# Designing a helical minibinder against the chemotaxis protein CheX

The target is the chemotaxis protein CheX from Bacillaceae, whose sequence here may be one domain of it: MREVKVESKHNFIVKESINGMIKSVMDIIPTETKVDSPSLIKKEFYKREMGVLIGLTGNLSGQVLIEGDKDAFNFIAQSMYGMALEGEMLESFIGELGNMISGNMITNISKKEISLDISPPTVIVGVSKFTAFENGIQLGVNLSENDKITIVLMIKEEAVV

The starting binder, a 63-residue minibinder, is: SDEYEIEIAYIFVETAIELGNENLIERAQKTVDYYEENKDKLSGEQLELLKEAKEMLEEYKKQ

Structure prediction before any mutation:
């Protein structure tokens, strides 16, 4: 049924990427997380104060952005390291968190015979506008009553591999 | 576009059930309820996906 109007292979890869990302977030972040229903972003969005951008290549092309406020990332750092981080230490942590979440995600989907590679993380400091993507899938990850990070999976229409 | 959003919601229901996580199940149910309340905006194909998603959640909850 789901294969009638949309390419079956592309939908399968997108589906498994979303599933793999949700599983990865829940596995990597040590505190209880509440993942919101995925939603589409069709034109533009603004990244909050801190973020990490990781490129995806292989059976799917695109980017993963993990973004949030400094306090949200420090909530995670406190859980993992027992202390808040600042400056370059926080930036380095955000890069490593991006690697852990994205790396675990591609490990999860490799079990479904989907092959992806990730780029080195690019940490982005400051509010930034993101545009010109074909499909943005947003996952809200609630860490506490007041702390949230957002993962945006920006997928290009299927590229020739 | 609109059909793609319903497919994403369907995927979320599948993920919630596969992981068996109560917070995900609760949020998946809220998503299904949202589309149910807005079903006058859905095509026949989208209504079938919504029906399947509802049935999956109902079946899960019987266990």
């Amino acid at each position: 049924m789901r294969e009638v109007k949309v390419e079956s292979k592309h939908n399968f890869i997108v589906k498994e990427s979303i599933n793999g990302m949700i599983k990865s977030v829940m596995d990597i972040i040590p505190t209880e997380t509440k993942v919101d229903s995925p939603s589409l972003i069709k034109k533009e969005f603004y990244k909050r104060e801190m973020g990490v951008l990781i490129g995806l290549t292989g059976n799917l092309s695109g980017q993963v952005l993990i973004e949030g406020d400094k306090d949200a990332f420090n909530f995670i750092a406190q859980s993992m390291y027992g202390m808040a981080l600042e400056g370059e230490m926080l930036e380095s942590f955000i890069g490593e968190l991006g690697n852990m979440i994205s790396g675990n995600m591609i490990t999860n989907i490799s079990k479904k015979e989907i092959s992806l590679d990730i780029s080195p993380p690019t940490v982005i400091v400051g509010v930034s506008k993101f545009t010109a993507f074909e499909n943005g899938i947003q996952l809200g990850v609630n860490l506490s009553e007041n702390d949230k990070i957002t993962i945006v999976l920006m997928i290009k229409e299927e590229a020739v591999v | 576009s609109d059909e793609y959003e319903i497919e994403i919601a369907y995927i979320f229901v599948e993920t919630a059930i596969e992981l068996g996580n109560e917070n995900l199940i609760e949020r998946a149910q809220k998503t299904v309820d949202y589309y149910e309340e807005n079903k006058d905006k859905l095509s026949g194909e989208q209504l079938e996906l919504l029906k399947e998603a509802k049935e999956m959640l109902e079946e899960y909850k019987k266990q």

Every structure and every change in binding described below is computed; none has been measured.

## 1. I11Q and T15N

Both edits fall on the binder's first helix, and both put a polar amide side chain in place of the old one. What I11 and T15 touched cannot be said, because the model does not settle on a pose for the starting design.

Comment on I11Q with T15N: the pair seems, by prediction, to hurt binding. The template stays as it was. The variant has no settled pose either, so the contacts offer no explanation.

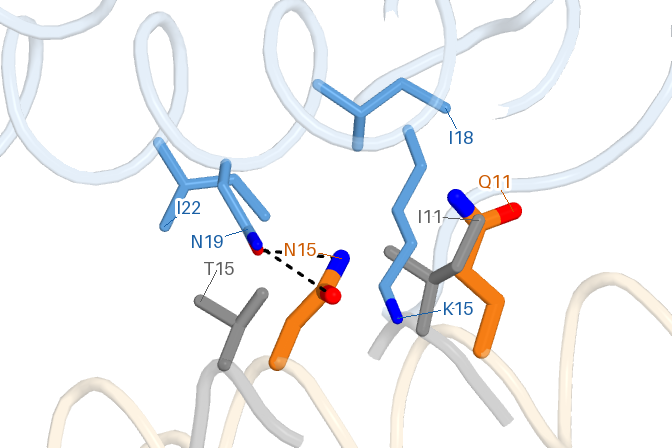
Close-up of I11Q and T15N near the target's K15, I18, N19 and I22, with the old side chains in gray, the new ones in orange and the target's residues in blue. Here and below, any dashes link polar atoms that lie close in one sampled model; the text goes by what most predictions agree on, which may be fewer bonds.

## 2. I11V, F12Y, L19I and N21K

Three edits sit on helix 1 and one, N21K, on the loop after it. I11V and L19I swap one greasy side chain for another, F12Y adds a hydroxyl to an aromatic ring, and N21K brings in a positive charge. The old contacts are again unknown.

The effect of the four edits on binding, judged against the template, is predicted to be a large improvement, and all four are carried forward. The model now shows a confident pose. V11 packs against the target's K15 and I18, I19 against K23, and K21 against M26. Y12 lies against I22, D36, S37 and P38 and hydrogen-bonds to the backbone of V35. That bond probably depends on the hydroxyl F12 lacked, but the gain belongs to the four edits together.

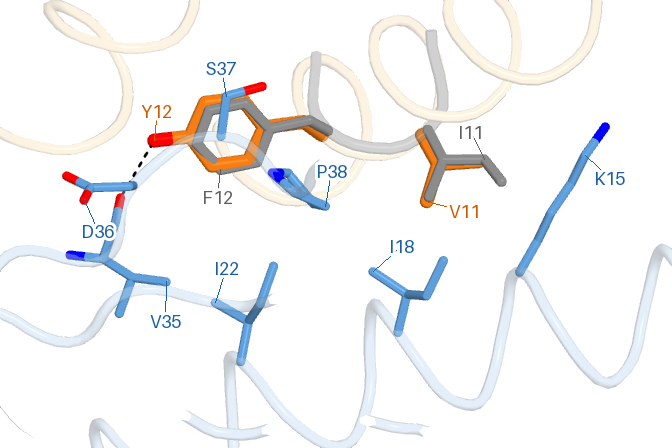
Close-up of I11V and F12Y beside the target's K15, I18, I22, V35, D36, S37 and P38.

## 3. Y10E

Y10 is on helix 1 but makes no steady contact with the target. The edit trades a large aromatic side chain for an acidic one.

Predicted outcome for Y10E: loss of affinity. The template keeps Y10. E10 has no steady target contact either, and elsewhere the binder even gains some, with Y12 now packing on the target's V35 and R27 on its K34. The contacts therefore don't explain the loss.

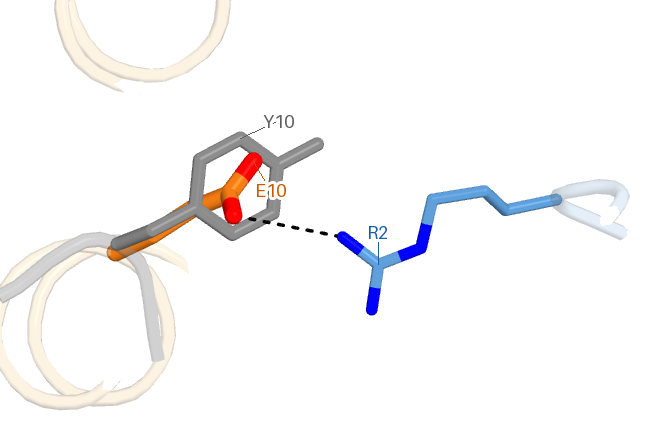
Close-up of Y10E, with the target's R2 drawn.

## 4. I8V, Y10Q, L24F and E48D

These edits span all three helices. In the template, I8 on helix 1 packs against the target's P38 and L40, L24 on helix 2 against M26, and E48 on helix 3 against R2. Y10 has no steady contact.

Comment on this set of four: it seems, by prediction, to hurt binding badly. The template is unchanged. The model loses its settled pose, leaving no new contacts to read, and nothing here separates one edit's effect from another's.

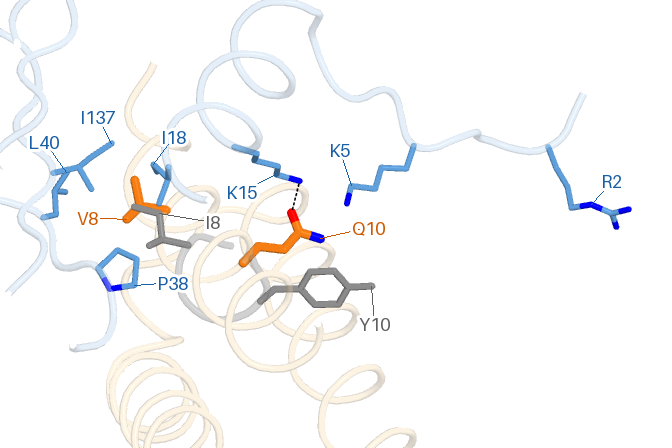
Close-up of I8V and Y10Q, with the target's R2, K5, K15, I18, P38, L40 and I137 drawn.

## 5. I8L

Here position 8 changes alone. I8 packs against the target's P38 and L40, and the edit keeps the side chain greasy and the same size while altering its shape.

The effect of I8L on binding, judged against the template, is predicted to be an improvement, so L8 is carried forward. L8 keeps both neighbors and adds the target's S39, while Y12 gives up its contact with I22. Leucine branches farther from the backbone than isoleucine, which may let it cover this patch more fully.

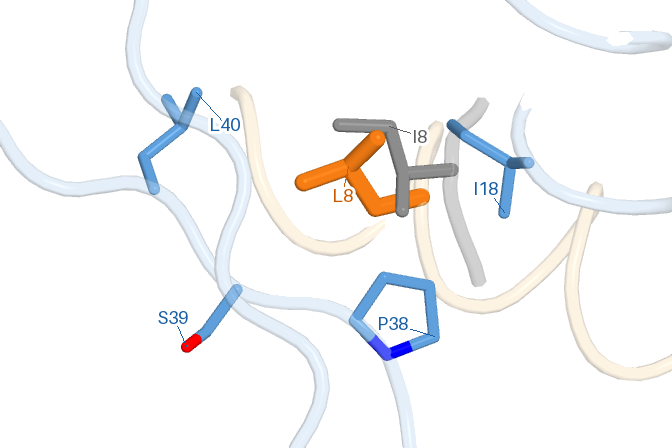
Close-up of I8L against the target's I18, P38, S39 and L40.

## 6. E5S and T15N

Both residues are on helix 1. E5 packs on the target's L40 and hydrogen-bonds to its backbone; T15 packs on N19 and I22. The edits give position 5 a short, uncharged side chain and position 15 an amide.

Predicted outcome for E5S with T15N: a large loss of affinity. The template keeps E5 and T15. The pose is no longer confident. Serine is too short to reach as far as glutamate, which may weaken the hold on L40, but the pair cannot be untangled.

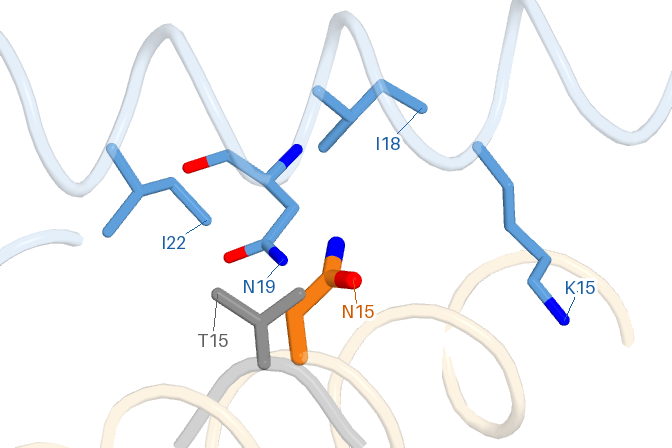
Close-up of T15N near the target's K15, I18, N19 and I22.

## 7. S1I

S1 sits in the loose stretch before helix 1 and only grazes the target's K42. The edit makes it large and greasy.

Comment on S1I: it seems, by prediction, not to matter for binding. The template keeps S1. I1 has no steady contact, while its neighbor D2 forms a salt bridge with the target's K42. A chain end that contributes so little has little to lose, which probably accounts for the flat result.

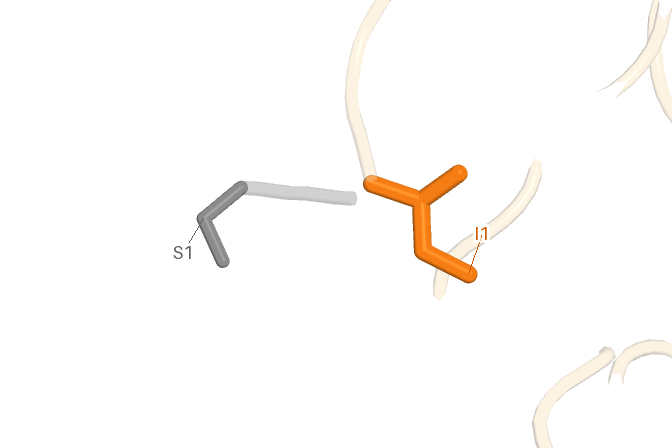
Close-up of S1I, where no target residue is close enough to be drawn.

## 8. Y4H, E5Q, Y12M and R27A

Four contact residues change at once. On helix 1, Y4 packs on the target's L40, and E5 packs there too while hydrogen-bonding to its backbone. Y12 lies against D36, S37 and P38 and hydrogen-bonds to the backbone of V35. On helix 2, R27 forms a salt bridge with D36.

The effect of these four edits on binding, judged against the template, is predicted to be a large reduction, and none is kept. No settled pose remains. Together the edits remove two aromatic rings and two charges from the interface, a plausible reason for the collapse, though no single edit can be blamed.

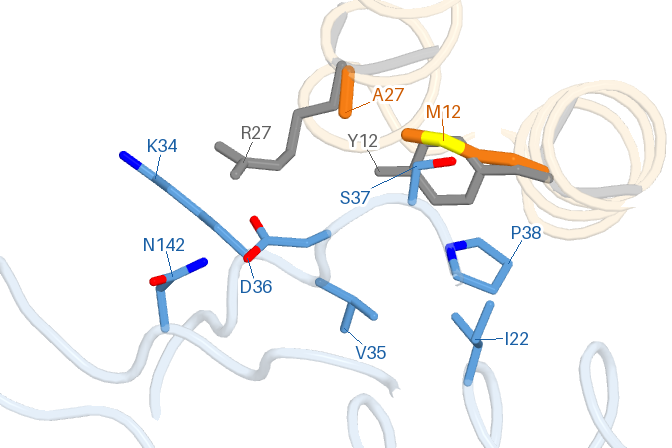
Close-up of Y12M and R27A, the variant laid onto the earlier design's pose, with the target's I22, K34, V35, D36, S37, P38 and N142.

## 9. R27M

Now position 27 changes alone. R27's contact is the salt bridge with the target's D36, and methionine is long but carries no charge.

Predicted outcome for R27M: a large loss of affinity. The template keeps R27. The pose survives, with M27 packing on D36 and Y12 adding a contact with V35, but the salt bridge is gone. A greasy side chain laid against an acid is a poor match, which may be the cost here.

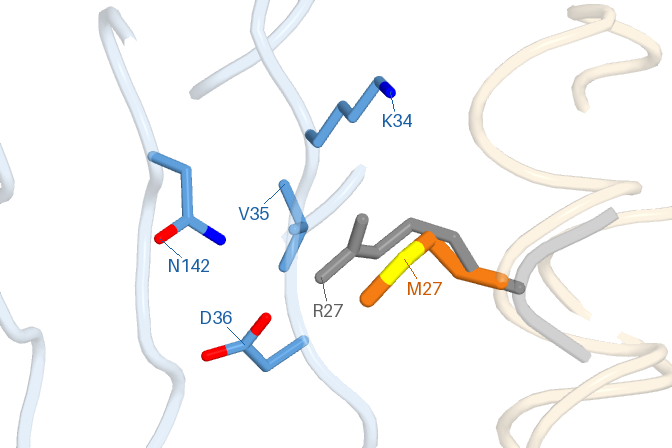
Close-up of R27M near the target's K34, V35, D36 and N142.

## 10. T15V and K21F

T15 packs on the target's N19 and I22, and K21, in the loop after helix 1, packs on M26. Both edits make the side chain greasier: valine matches threonine in size but lacks its hydroxyl, and phenylalanine replaces a charge with a ring.

Comment on T15V with K21F: the pair seems, by prediction, to hurt binding badly. The template stands. The model finds no confident pose, and the contacts cannot say which edit matters more.

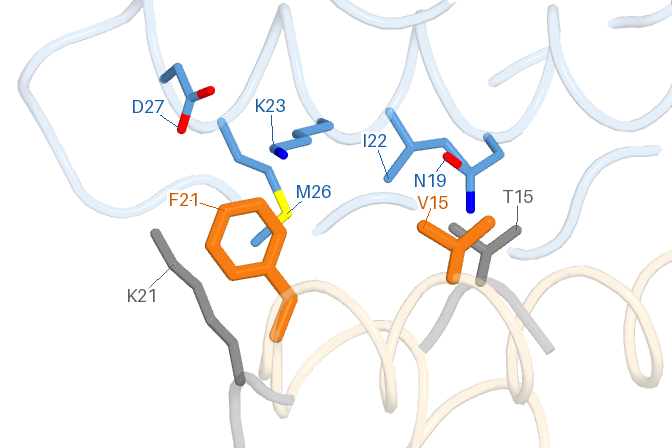
Close-up of T15V and K21F, the variant laid onto the earlier design's pose, with the target's N19, I22, K23, M26 and D27.

## 11. S1K

Position 1 changes again, from a serine that only grazes the target's K42 to a long, positively charged lysine.

The effect of S1K on binding, judged against the template, is predicted to be neutral. The template keeps S1. K1 finds no steady partner, and K21 and L24 both lose their packing on the target's M26. Why those losses cost nothing is not clear from the contacts.

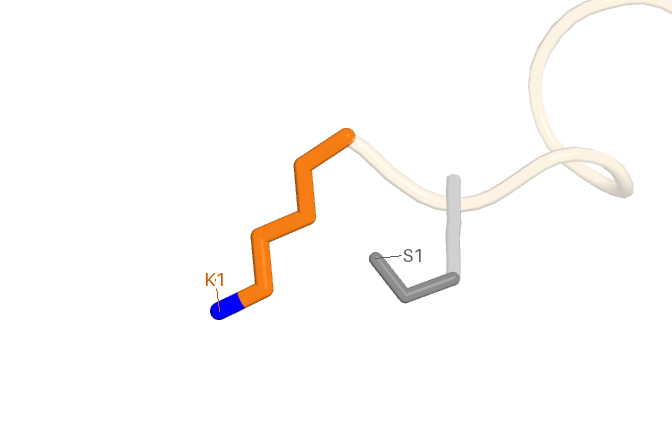
Close-up of S1K, the old binder laid onto the new pose, where no target residue is close enough to be drawn.

## 12. T15L

This variant changes T15 alone. The threonine packs on the target's N19 and I22; leucine is larger and has no polar group.

Predicted outcome for T15L: a large loss of affinity. The template keeps T15. The settled pose disappears. Leucine's extra bulk, with nothing polar to offer N19, is a likely reason.

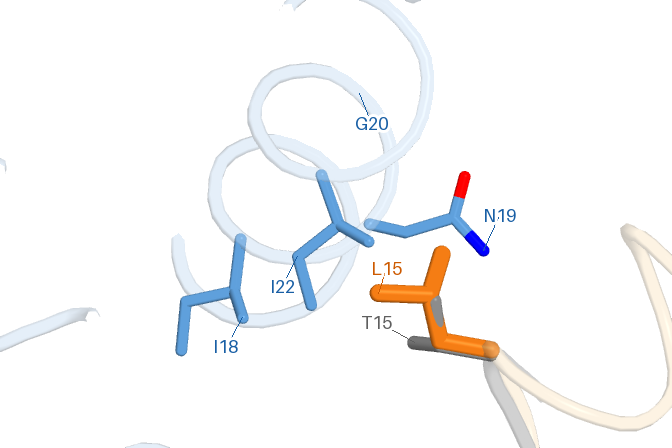
Close-up of T15L, the variant laid onto the earlier design's pose, with the target's I18, N19, G20 and I22.

## 13. E3D, L8V, V11I and R27Q

Three edits are on helix 1 and one is on helix 2. E3 has no steady target contact. L8 packs on the target's P38, S39 and L40, V11 packs on K15 and I18, and R27 pairs with D36. V11I restores the starting residue.

Comment on this set of four: it seems, by prediction, to hurt binding badly. The template is unchanged. The pose is lost. Valine is smaller than leucine and glutamine has no charge for D36, so either could contribute, but the edits are not separated.

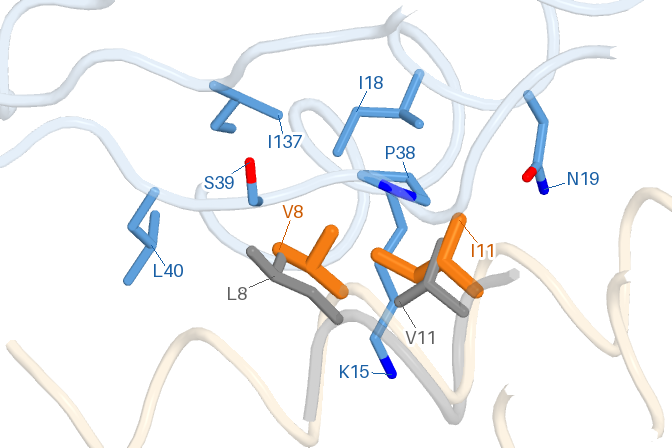
Close-up of L8V and V11I near the target's K15, I18, N19, P38, S39, L40 and I137.

## 14. E7F and E22K

E7, on helix 1, and E22, at helix 2, have no steady contact with the target. One edit swaps an acid for an aromatic ring; the other reverses a charge.

The effect of E7F with E22K on binding, judged against the template, is predicted to be an improvement, and both are carried forward. F7 now packs on the target's N11, and Y12 regains I22. K22 still touches nothing steadily. The broad ring may simply cover surface the acid left open, though no variant tests E7F by itself.

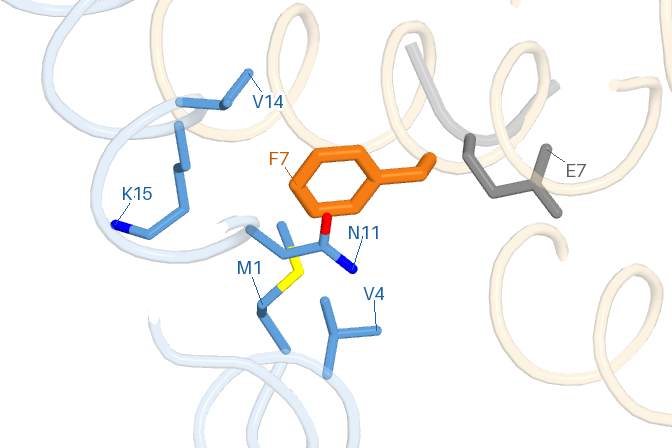
Close-up of E7F near the target's M1, V4, N11, V14 and K15.

## 15. R27T

In the current template, R27 packs on the target's K34, hydrogen-bonds to the backbone of V35 and forms a salt bridge with D36. Threonine is much shorter and uncharged, though still polar.

Predicted outcome for R27T: no change in affinity. The template keeps R27. T27 only brushes K34, V35 and S37. E5 gains a hydrogen bond to the backbone of L40, but I19 loses I22 and the binder's K30 comes close to the like-charged K34. The contacts don't clearly explain why so much can be given up at so little cost.

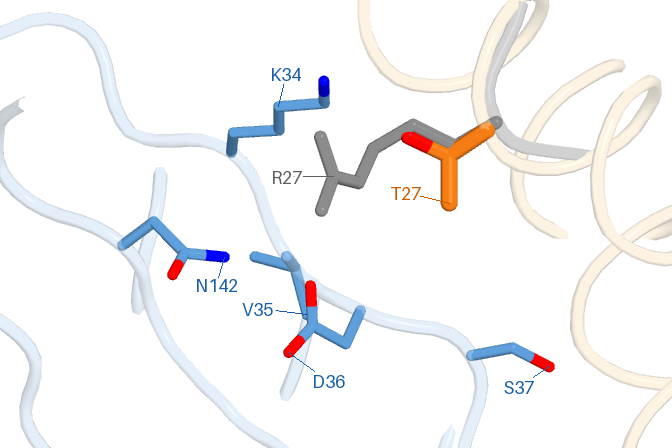
Close-up of R27T near the target's K34, V35, D36, S37 and N142.

## 16. E5F, L8V, E18L and L49W

E5 packs on the target's L40, and L8 on P38, S39, L40 and I137. E18 hydrogen-bonds to N19 and both packs on and pairs its charge with K23. L49, on helix 3, has no steady contact.

Comment on this set of four: it seems, by prediction, to hurt binding badly. None is kept. No confident pose remains. Losing E18's charge beside K23 may contribute, but so may the other edits.

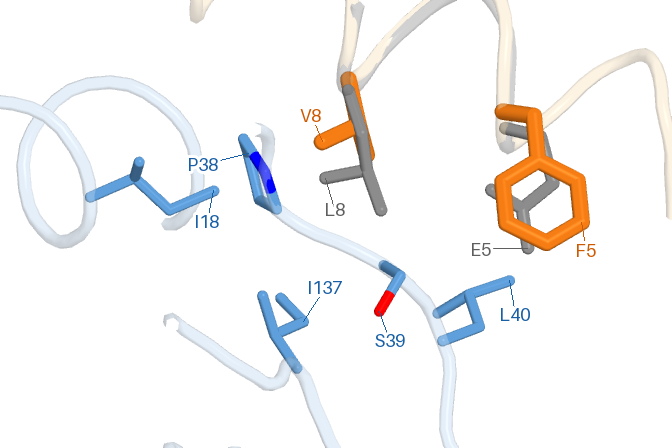
Close-up of E5F and L8V, the variant laid onto the earlier design's pose, with the target's I18, P38, S39, L40 and I137.

## The best design

The best design is the template from trial 14, carrying E7F, I8L, I11V, F12Y, L19I, N21K and E22K. It is predicted to bind far better than the start, with a confident modelled pose: SDEYEIFLAYVYVETAIEIGKKNLIERAQKTVDYYEENKDKLSGEQLELLKEAKEMLEEYKKQ

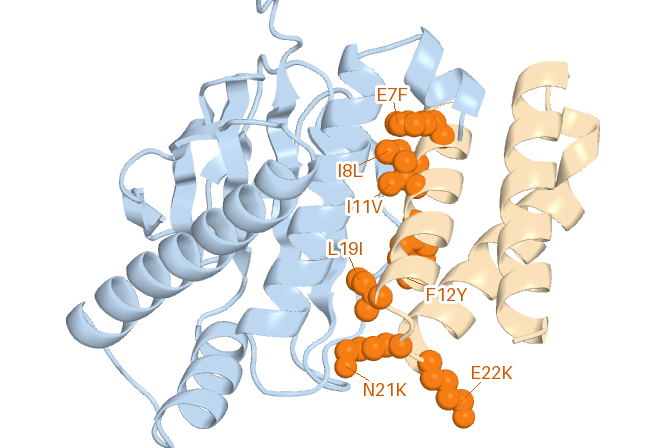
The whole final complex, with the target in pale blue, the binder in pale orange and the side chains that differ from the start as orange spheres.

## What the predictions favor against CheX

Helix 1 of the binder carries most of the modelled interface. Position 8 favors leucine, against the target's P38, S39, L40 and I137; isoleucine ranks lower, and valine appears only in groups that fail. Position 11 suits a compact, greasy valine over K15 and I18, though its rivals were never tried alone. Position 12 favors tyrosine, whose ring and hydroxyl both find partners from I22 to P38.

Position 15 wants to stay threonine, beside N19 and I22. Leucine alone is predicted to be very costly, and asparagine and valine fare badly in company. An aromatic residue at position 7 looks useful near N11, with the doubt that it arrived alongside E22K.

Charge matters around the edges. E14 and E18 pair with the target's K15 and K23, and E5 rests on L40; keeping these acids is sensible, though none was tested singly. At position 27, arginine suits D36 and threonine is tolerated, but greasy methionine is best avoided. I19, K21 and L24 gather around M26.

Position 1 seems free to vary. Position 10 is a caution: its tyrosine touches nothing steadily, yet replacing it with glutamate is predicted to weaken binding.